Student: Which surface of the target does this binder cover? The target is an AlpA family phage regulatory protein from Pseudomonadota, and the binder is a nanobody, numbered sequentially along its chain.

Target: MSASQSIGPLLRRPEVERETGLSRSSIYARMELGTFPRPRRIGLRAVAWPAAEVEAWKAQQPIA

Starting binder: QVQLQESGGGLVQAGGSLRLSCAASGRTSSINAVGWFRQAPGKEREFVATVVLKISLTVYADFVKGRFTLSRDNAKNMVYLQMNSLKPEDTAVYYCGAMIRALSLDEPGDYDYWGQGTQVTVSS

Co-folded model of the target and the binder:
Amino acid sequence: MSASQSIGPLLRRPEVERETGLSRSSIYARMELGTFPRPRRIGLRAVAWPAAEVEAWKAQQPIA
Amino acid sequence: QVQLQESGGGLVQAGGSLRLSCAASGRTSSINAVGWFRQAPGKEREFVATVVLKISLTVYADFVKGRFTLSRDNAKNMVYLQMNSLKPEDTAVYYCGAMIRALSLDEPGDYDYWGQGTQVTVSS
């Protein structure tokens, strides 16, 4: 896997938690269910999410 | 269900330009993103560019380097890919895809609907 970011700036998990309001466990559960985007590998043991994908997910959430 | 139809492909000399169109029909209000991918013979489908429709956010693959520009006409449910400074390496079948759920924008497996593709051939 290339180390380059093909689709813009990346967010680490704490940033994703802040941006979405989701807990760590909720993010990973949603990934398993196919209802949250999977991250990019940015190192041997490091992952991050493209900000664009997090914004798209936020935009798709219904108004309560 | 969503139907997509690409157009605008053709033969062009290196350095030239083409504009691809992706026409969407059906339940278009359900679409999260429309993306362009390309596939050369014997290779996997490669991400080119996508737009997240609700927020008009456009992302591009690194190899694009400003040569391609996405735009759209919401009234006509059209997404356009303006391709400038074309190189022989850009030769491929170009597909537009539509993503319903907000997943990975550069992963073809996360797109739910696809057009039939349009051939782009760039001669040296």
């Amino acid at each position: 896997m290339s180390a380059s970011q093909s689709i813009g700036p990346l967010l680490r998990r704490p940033e994703v938690e802040r941006e979405t309001g989701l807990s760590r466990s909720s993010i990973y559960a949603r990934m398993e269910l196919g209802t949250f985007p999977r991250p990019r590998r940015i190192g041997l043991r490091a992952v991050a999410w493209p900000a664009a994908e997090v914004e798209a997910w936020k935009a798709q959430q219904p108004i309560a | 269900q969503v139907q997509l139809q690409e157009s605008g492909g053709g033969l062009v000399q290196a350095g030239g330009s083409l504009r691809l169109s992706c026409a969407a029909s059906g339940r278009t209000s359900s679409i999260n993103a429309v993306g362009w991918f390309r596939q050369a013979p014997g290779k996997e489908r490669e991400f080119v560019a996508t737009v997240v429709l609700k927020i008009s956010l456009t992302v591009y693959a690194d190899f694009v380097k400003g040569r391609f520009t996405l735009s759209r006409d919401n009234a006509k449910n059209m997404v356009y890919l303006q391709m400038n400074s074309l190189k022989p390496e850009d030769t491929a079948v170009y597909y537009c895809g539509a993503m319903i759920r907000a997943l990975s924008l550069d992963e073809p497996g996360d797109y739910d609907y696809w057009g039939q593709g349009t051939q782009v051939t760039v001669s040296s």

Tutor: It covers the target's helical face from A52 to Q60, the loop from G34 to R38, strand residue R40, and I7 near the N-terminus. The structures and binding effects here all come from evaluating computer models, and none is measured. Each round is compared with the template, the best design so far.

Student: Would N32→L, in the binder's CDR1, likely compromise its hold on the target?

Tutor: Unlikely; the predicted hold tightens greatly. N32 only grazes the target's A56 and Q60, whereas leucine rests against Q60. In the binder's CDR2, I55 also takes over from K54 in packing against target A59. A nonpolar side chain seems to suit this end of the helix, and L32 joins the template.

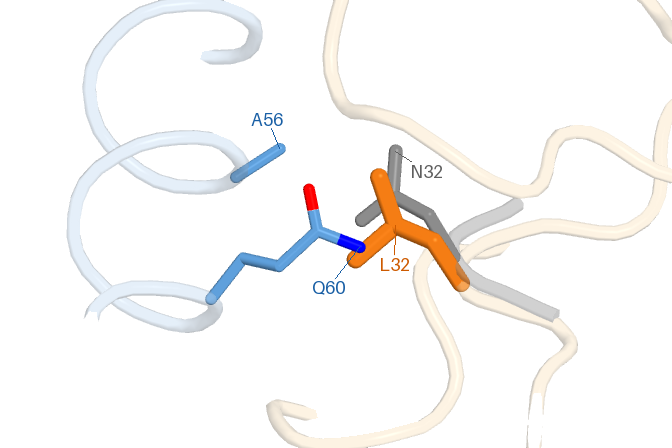
N32→L beside target A56 and Q60, with the old side chain gray, the new one orange and target residues blue. These views use one predicted model apiece and draw its polar contacts as dashes; the text counts only contacts that most of the models share.

Student: Does V52→F, in CDR2, impair binding?

Tutor: Yes, predicted binding is severely impaired. Valine sits against the target's A56, and with phenylalanine no reliable complex emerges. The ring probably needs more room than the helix leaves. V52 stays.

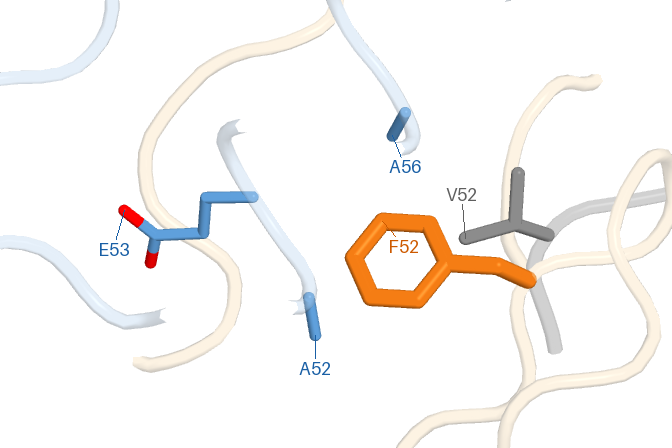
V52→F near target A52, E53 and A56.

Student: Evaluate L53→W in CDR2 with I100→T and S104→P in CDR3: better binder, worse, or equivalent?

Tutor: A far worse binder, by prediction, so all are dropped. In the template, L53 has no steady contact, I100's backbone hydrogen-bonds to target Q60, and S104 skims target P37, R38, R40 and E53. The variant has no dependable pose, and this round cannot single out a cause.

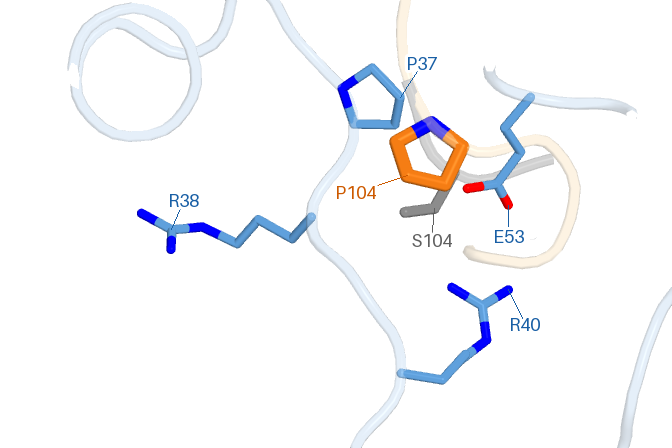
S104→P near target P37, R38, R40 and E53, with the variant laid onto the template's pose.

Student: Should the CDR3 variant L105→M bind worse than the template?

Tutor: No, it is expected to bind better, and M105 is carried forward. Both residues lie against the target's A52 and E53, with a backbone hydrogen bond to E53. The unchanged contacts don't explain the gain, though flexible, unbranched methionine may fit the helix more comfortably.

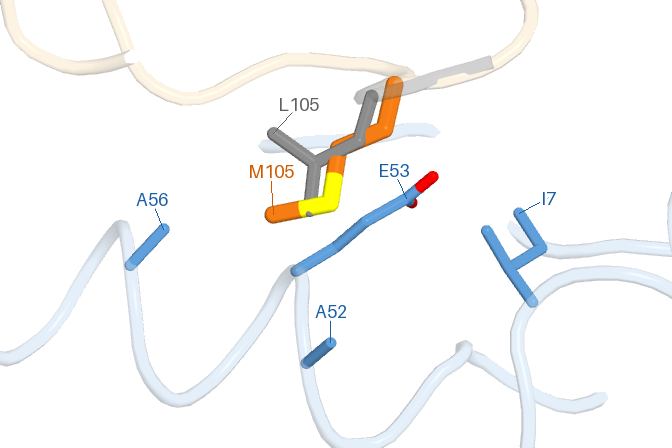
L105→M with target I7, A52, E53 and A56.

Student: Is I55→H an upgrade over the template?

Tutor: No, it's a large predicted downgrade. Isoleucine covers the target's E55 and A59, while histidine keeps only A59. Binder L32 gains contact with A56, and binder K54 with A59, without making up for it. An aliphatic side chain may suit this spot better than a polar ring, so I55 remains.

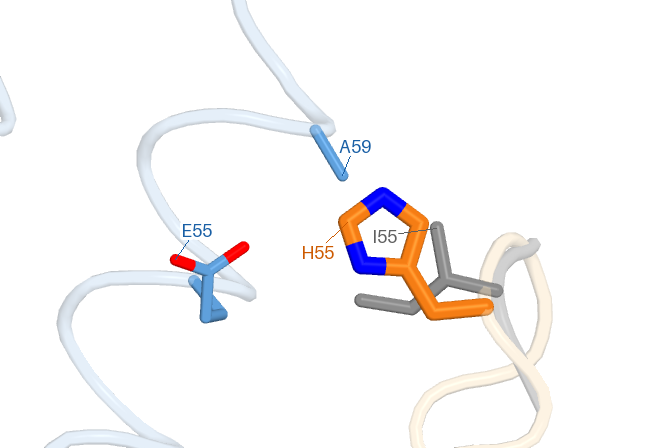
I55→H beside target E55 and A59.

Student: Tell me what I100→T, M105→L and P108→R, all in CDR3, do to affinity.

Tutor: They lower computed affinity sharply and are discarded. Position 100 keeps its backbone bond to target Q60, position 105 keeps its contacts with target A52 and E53, and neither residue at 108 touches the target steadily. Returning to leucine undoes an earlier gain, but the contacts don't account for so large a drop.

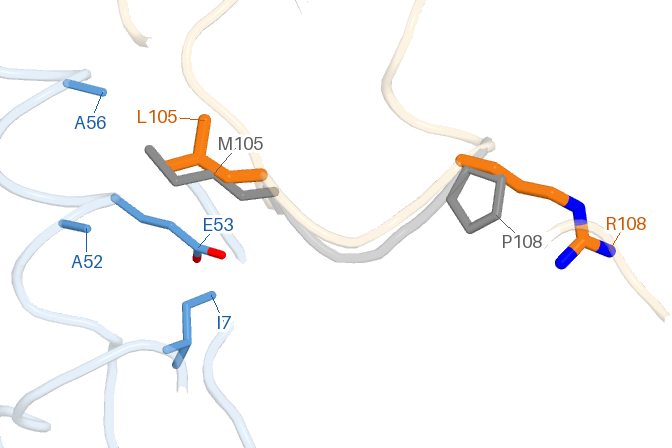
M105→L and P108→R, with target I7, A52, E53 and A56.

Student: Would D106→Q, also in CDR3, likely weaken the hold?

Tutor: Yes, the modelled hold weakens drastically, so D106 stays. Aspartate forms a salt bridge with the target's R40 while sitting near the like-charged E53. Neutral glutamine would remove both attraction and repulsion, and it yields no convincing complex. The salt bridge is apparently worth more than the repulsion costs.

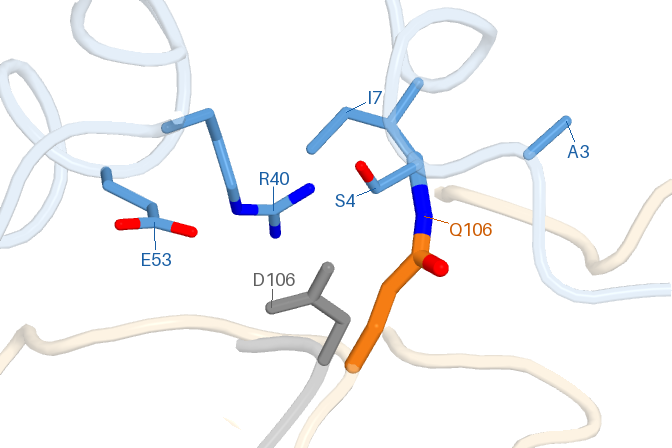
D106→Q with target A3, S4, I7, R40 and E53.

Student: Does K54→W impair binding?

Tutor: Yes, it badly impairs predicted binding. Lysine hydrogen-bonds to the backbone of target A59, and the tryptophan variant finds no settled placement. A slender, positive side chain plausibly suits the exposed carbonyls at a helix end better than a rigid ring does. K54 is kept.

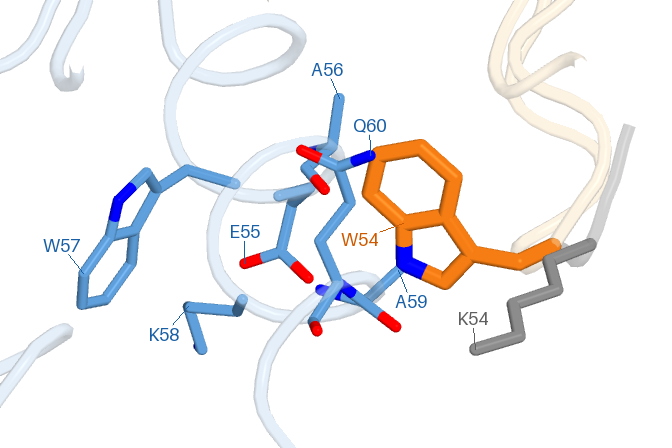
K54→W beside target E55 through Q60, with the variant laid onto the template's pose.

Student: How does M105→R come out: better, worse, or equivalent?

Tutor: Much worse in the predictions. Methionine's packing against target A52 and E53 gives way to an uncertain pose. Arginine might look like a partner for E53, but this site seems to prefer a nonpolar side chain, such as methionine or leucine. The template keeps M105.

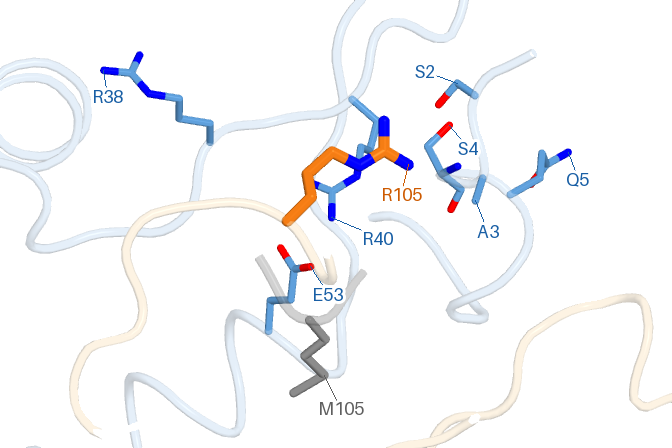
M105→R with target S2 through Q5, R38, R40 and E53, the variant laid onto the template's pose.

Student: Should S104→P on its own bind worse than the template?

Tutor: Yes, it is expected to bind far worse. The binder adopts a different pose, in which proline brushes target R30 and T35, away from serine's neighbors P37, R38, R40 and E53. Proline restricts the backbone and may reshape CDR3. It is rejected, and it could have been enough to sink the earlier combination containing it.

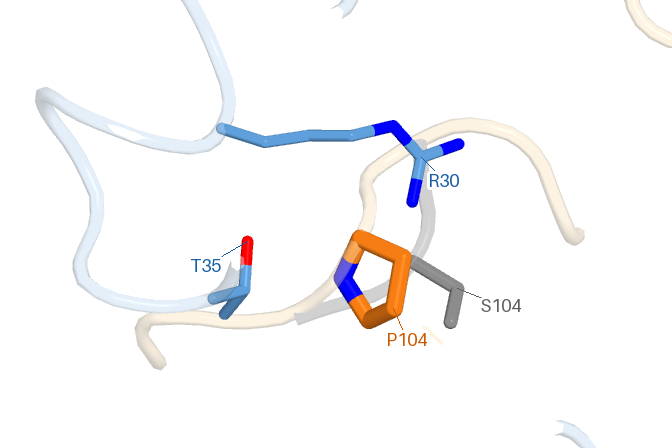
S104→P near target R30 and T35, with the old binder laid onto the new pose.

Student: Is I100→A with L103→Y and S104→L an upgrade?

Tutor: No, that CDR3 combination is a steep predicted downgrade and is set aside. The template has I100's backbone bond to target Q60, L103 against target F36, and S104's light contacts. The variant cannot be placed with confidence. Larger neighbors at 103 and 104 might crowd the target's loop, but their effects aren't separated.

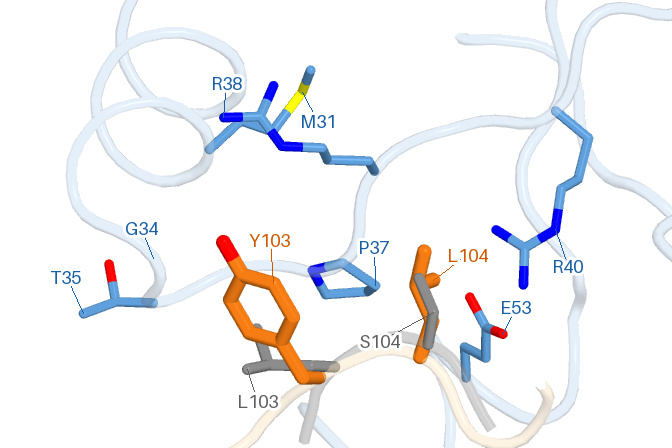
L103→Y and S104→L with target M31, G34, T35, P37, R38, R40 and E53, the variant laid onto the template's pose.

Student: What does L103→I do to affinity?

Tutor: It lowers predicted affinity greatly. Leucine nestles against the target's F36, while isoleucine gives no trustworthy pose. They are equal in size and both hydrophobic, so shape is the likely issue: isoleucine branches closer to the backbone. L103 stays.

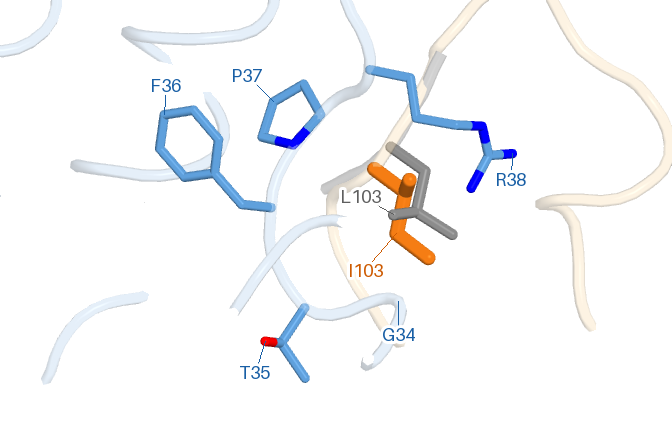
L103→I beside target G34, T35, F36, P37 and R38.

Student: Would L32→M likely compromise the hold?

Tutor: Unlikely; the computed hold stays about the same. Methionine keeps the contact with target Q60 and adds A56, while binder K54 picks up packing with A59 and binder L103 with T35. The extra contacts bring no clear benefit, so either nonpolar residue seems to serve. The template retains L32.

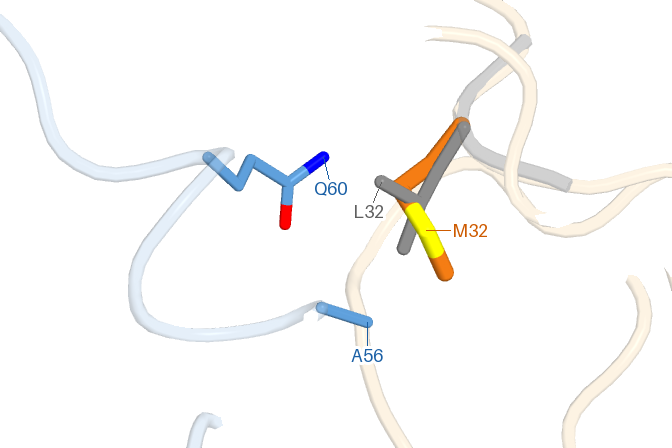
L32→M beside target A56 and Q60.

Student: Do K54→T, S104→N and M105→K together impair binding?

Tutor: Yes, predicted binding suffers heavily, and none is kept. No credible pose remains to show K54's bond to target A59, S104's glancing contacts, or M105's packing on the helix. Threonine may be too short to reach, and lysine brings a positive charge to 105 as arginine did, but blame can't be assigned.

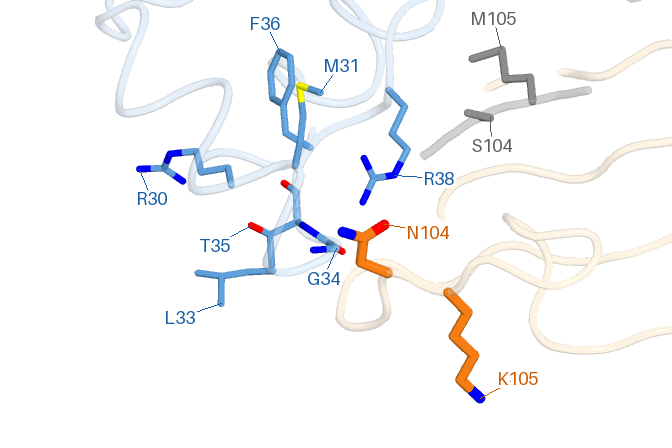
M105→K and S104→N with target R30, M31, L33 through F36 and R38, the variant laid onto the template's pose.

Student: Evaluate I100→L, R101→L and L103→V in CDR3: better, worse, or equivalent?

Tutor: Far worse, as modelled, leaving the template unchanged. Position 100 keeps its backbone bond to target Q60, and either residue at 101 only skims the area of target G34 and Q60. Valine at 103 merely grazes F36, where leucine packs against it. That fits the isoleucine result, although the other substitutions may contribute.

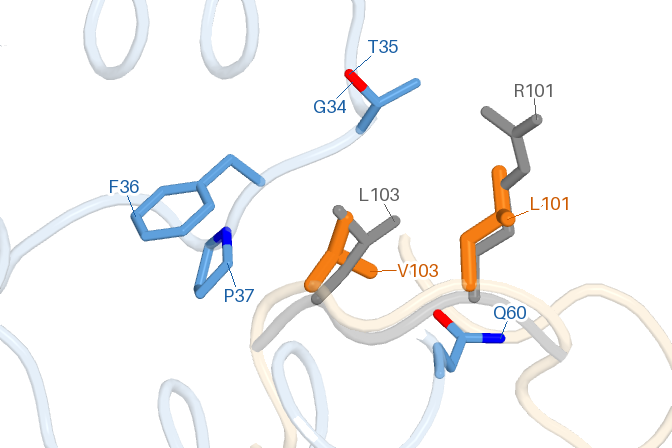
L103→V and R101→L with target G34, T35, F36, P37 and Q60.

Student: Should the CDR2 variant V59→I bind worse than the template?

Tutor: Yes, much worse by prediction. Isoleucine keeps valine's contact with target I7 and also reaches A52, but binder M105 loses its own contact with A52. The added methyl group may displace a more useful neighbor. V59 remains.

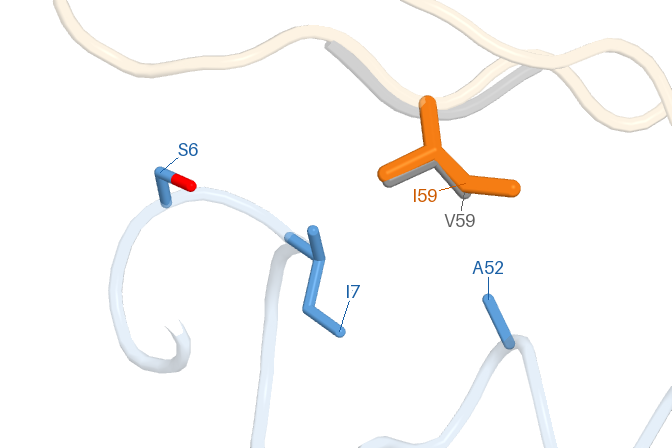
V59→I with target S6, I7 and A52.

Student: Is S104→W an upgrade?

Tutor: No, it's a major predicted downgrade and is dropped. Serine lightly touches target P37, R38, R40 and E53, and with tryptophan the pose becomes unreliable. A broad, rigid ring probably fits poorly among these mostly charged residues.

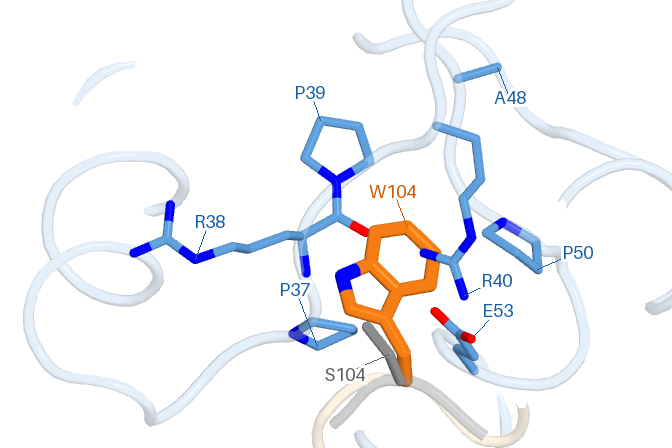
S104→W with target P37 through R40, A48, P50 and E53, the variant laid onto the template's pose.

Student: Tell me what S56→D in CDR2, with A102→I and S104→R in CDR3, does to affinity.

Tutor: The combination raises predicted affinity and becomes the template. Position 56 has no steady contact before or after. Isoleucine at 102 keeps alanine's packing with target A56 and W57 and extends it to Q60, although the backbone bonds from binder 100 and 102 to Q60 are lost. R104 lies against target R38 and R40 despite their like charge, perhaps because its long, flexible chain can pack while its tip stays in water. Fuller packing may explain the gain, but no substitution earns the credit alone.

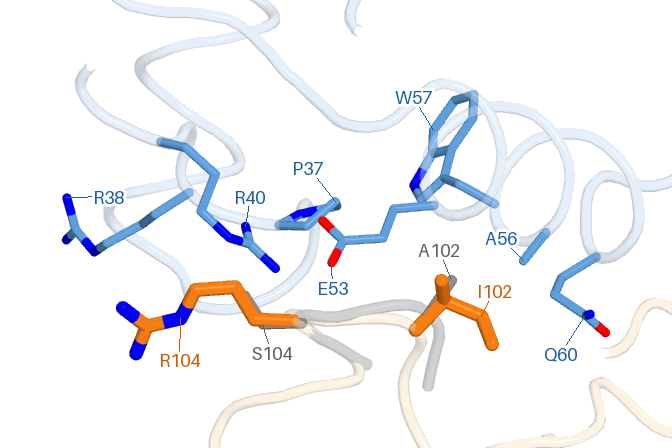
A102→I and S104→R with target P37, R38, R40, E53, A56, W57 and Q60.

Student: Would I102→A, R104→A and M105→L likely compromise the hold?

Tutor: Yes, the predicted hold loosens greatly, so the template stands. The backbone bonds from 100 and 102 to target Q60 return, and L105 makes the same contacts as methionine. However, A102 no longer packs against Q60, A104 gives up the packing with target R38 and R40, and binder I55 loses target A59. Those hydrogen bonds apparently don't compensate for the combined changes.

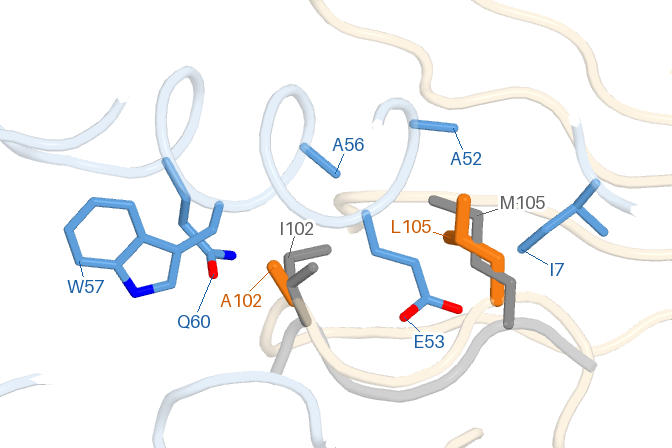
I102→A and M105→L with target I7, A52, E53, A56, W57 and Q60.

Student: Which design is best overall?

Tutor: The one carrying N32→L, S56→D, A102→I, S104→R and L105→M. It is predicted to bind far better than the start, with a confidently modelled interface.

Final binder: QVQLQESGGGLVQAGGSLRLSCAASGRTSSILAVGWFRQAPGKEREFVATVVLKIDLTVYADFVKGRFTLSRDNAKNMVYLQMNSLKPEDTAVYYCGAMIRILRMDEPGDYDYWGQGTQVTVSS

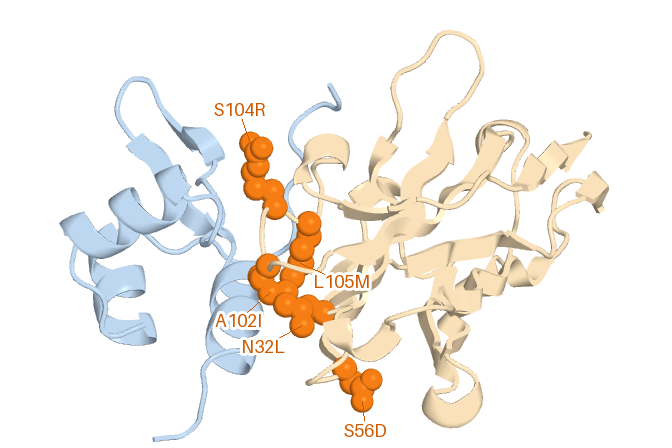
The whole final complex, with the target pale blue, the binder pale orange and side chains that differ from the start as orange spheres.

Student: So what does this target want from a binder?

Tutor: The predictions favor closely fitted nonpolar side chains along its helix: leucine or methionine at binder position 32, valine at 52, isoleucine at 55 and methionine at 105. Binder L57 also covers target A52, while V59 and framework F47 cover target I7. Leucine at 103 suits target F36. I102 and R104 extend the packing, though they are favored only as a set with D56.

The polar anchors are binder K54 to the backbone of target A59, and binder D106 to target R40. R101 also bonds to the backbone of target G34, but is never changed alone.

The predictions disfavor rings at binder positions 52, 54 and 55, proline or tryptophan at 104, positive charge at 105, and neutral glutamine at 106. Even isoleucine at 59 or 103 is costly, so shape seems to matter as much as hydrophobicity.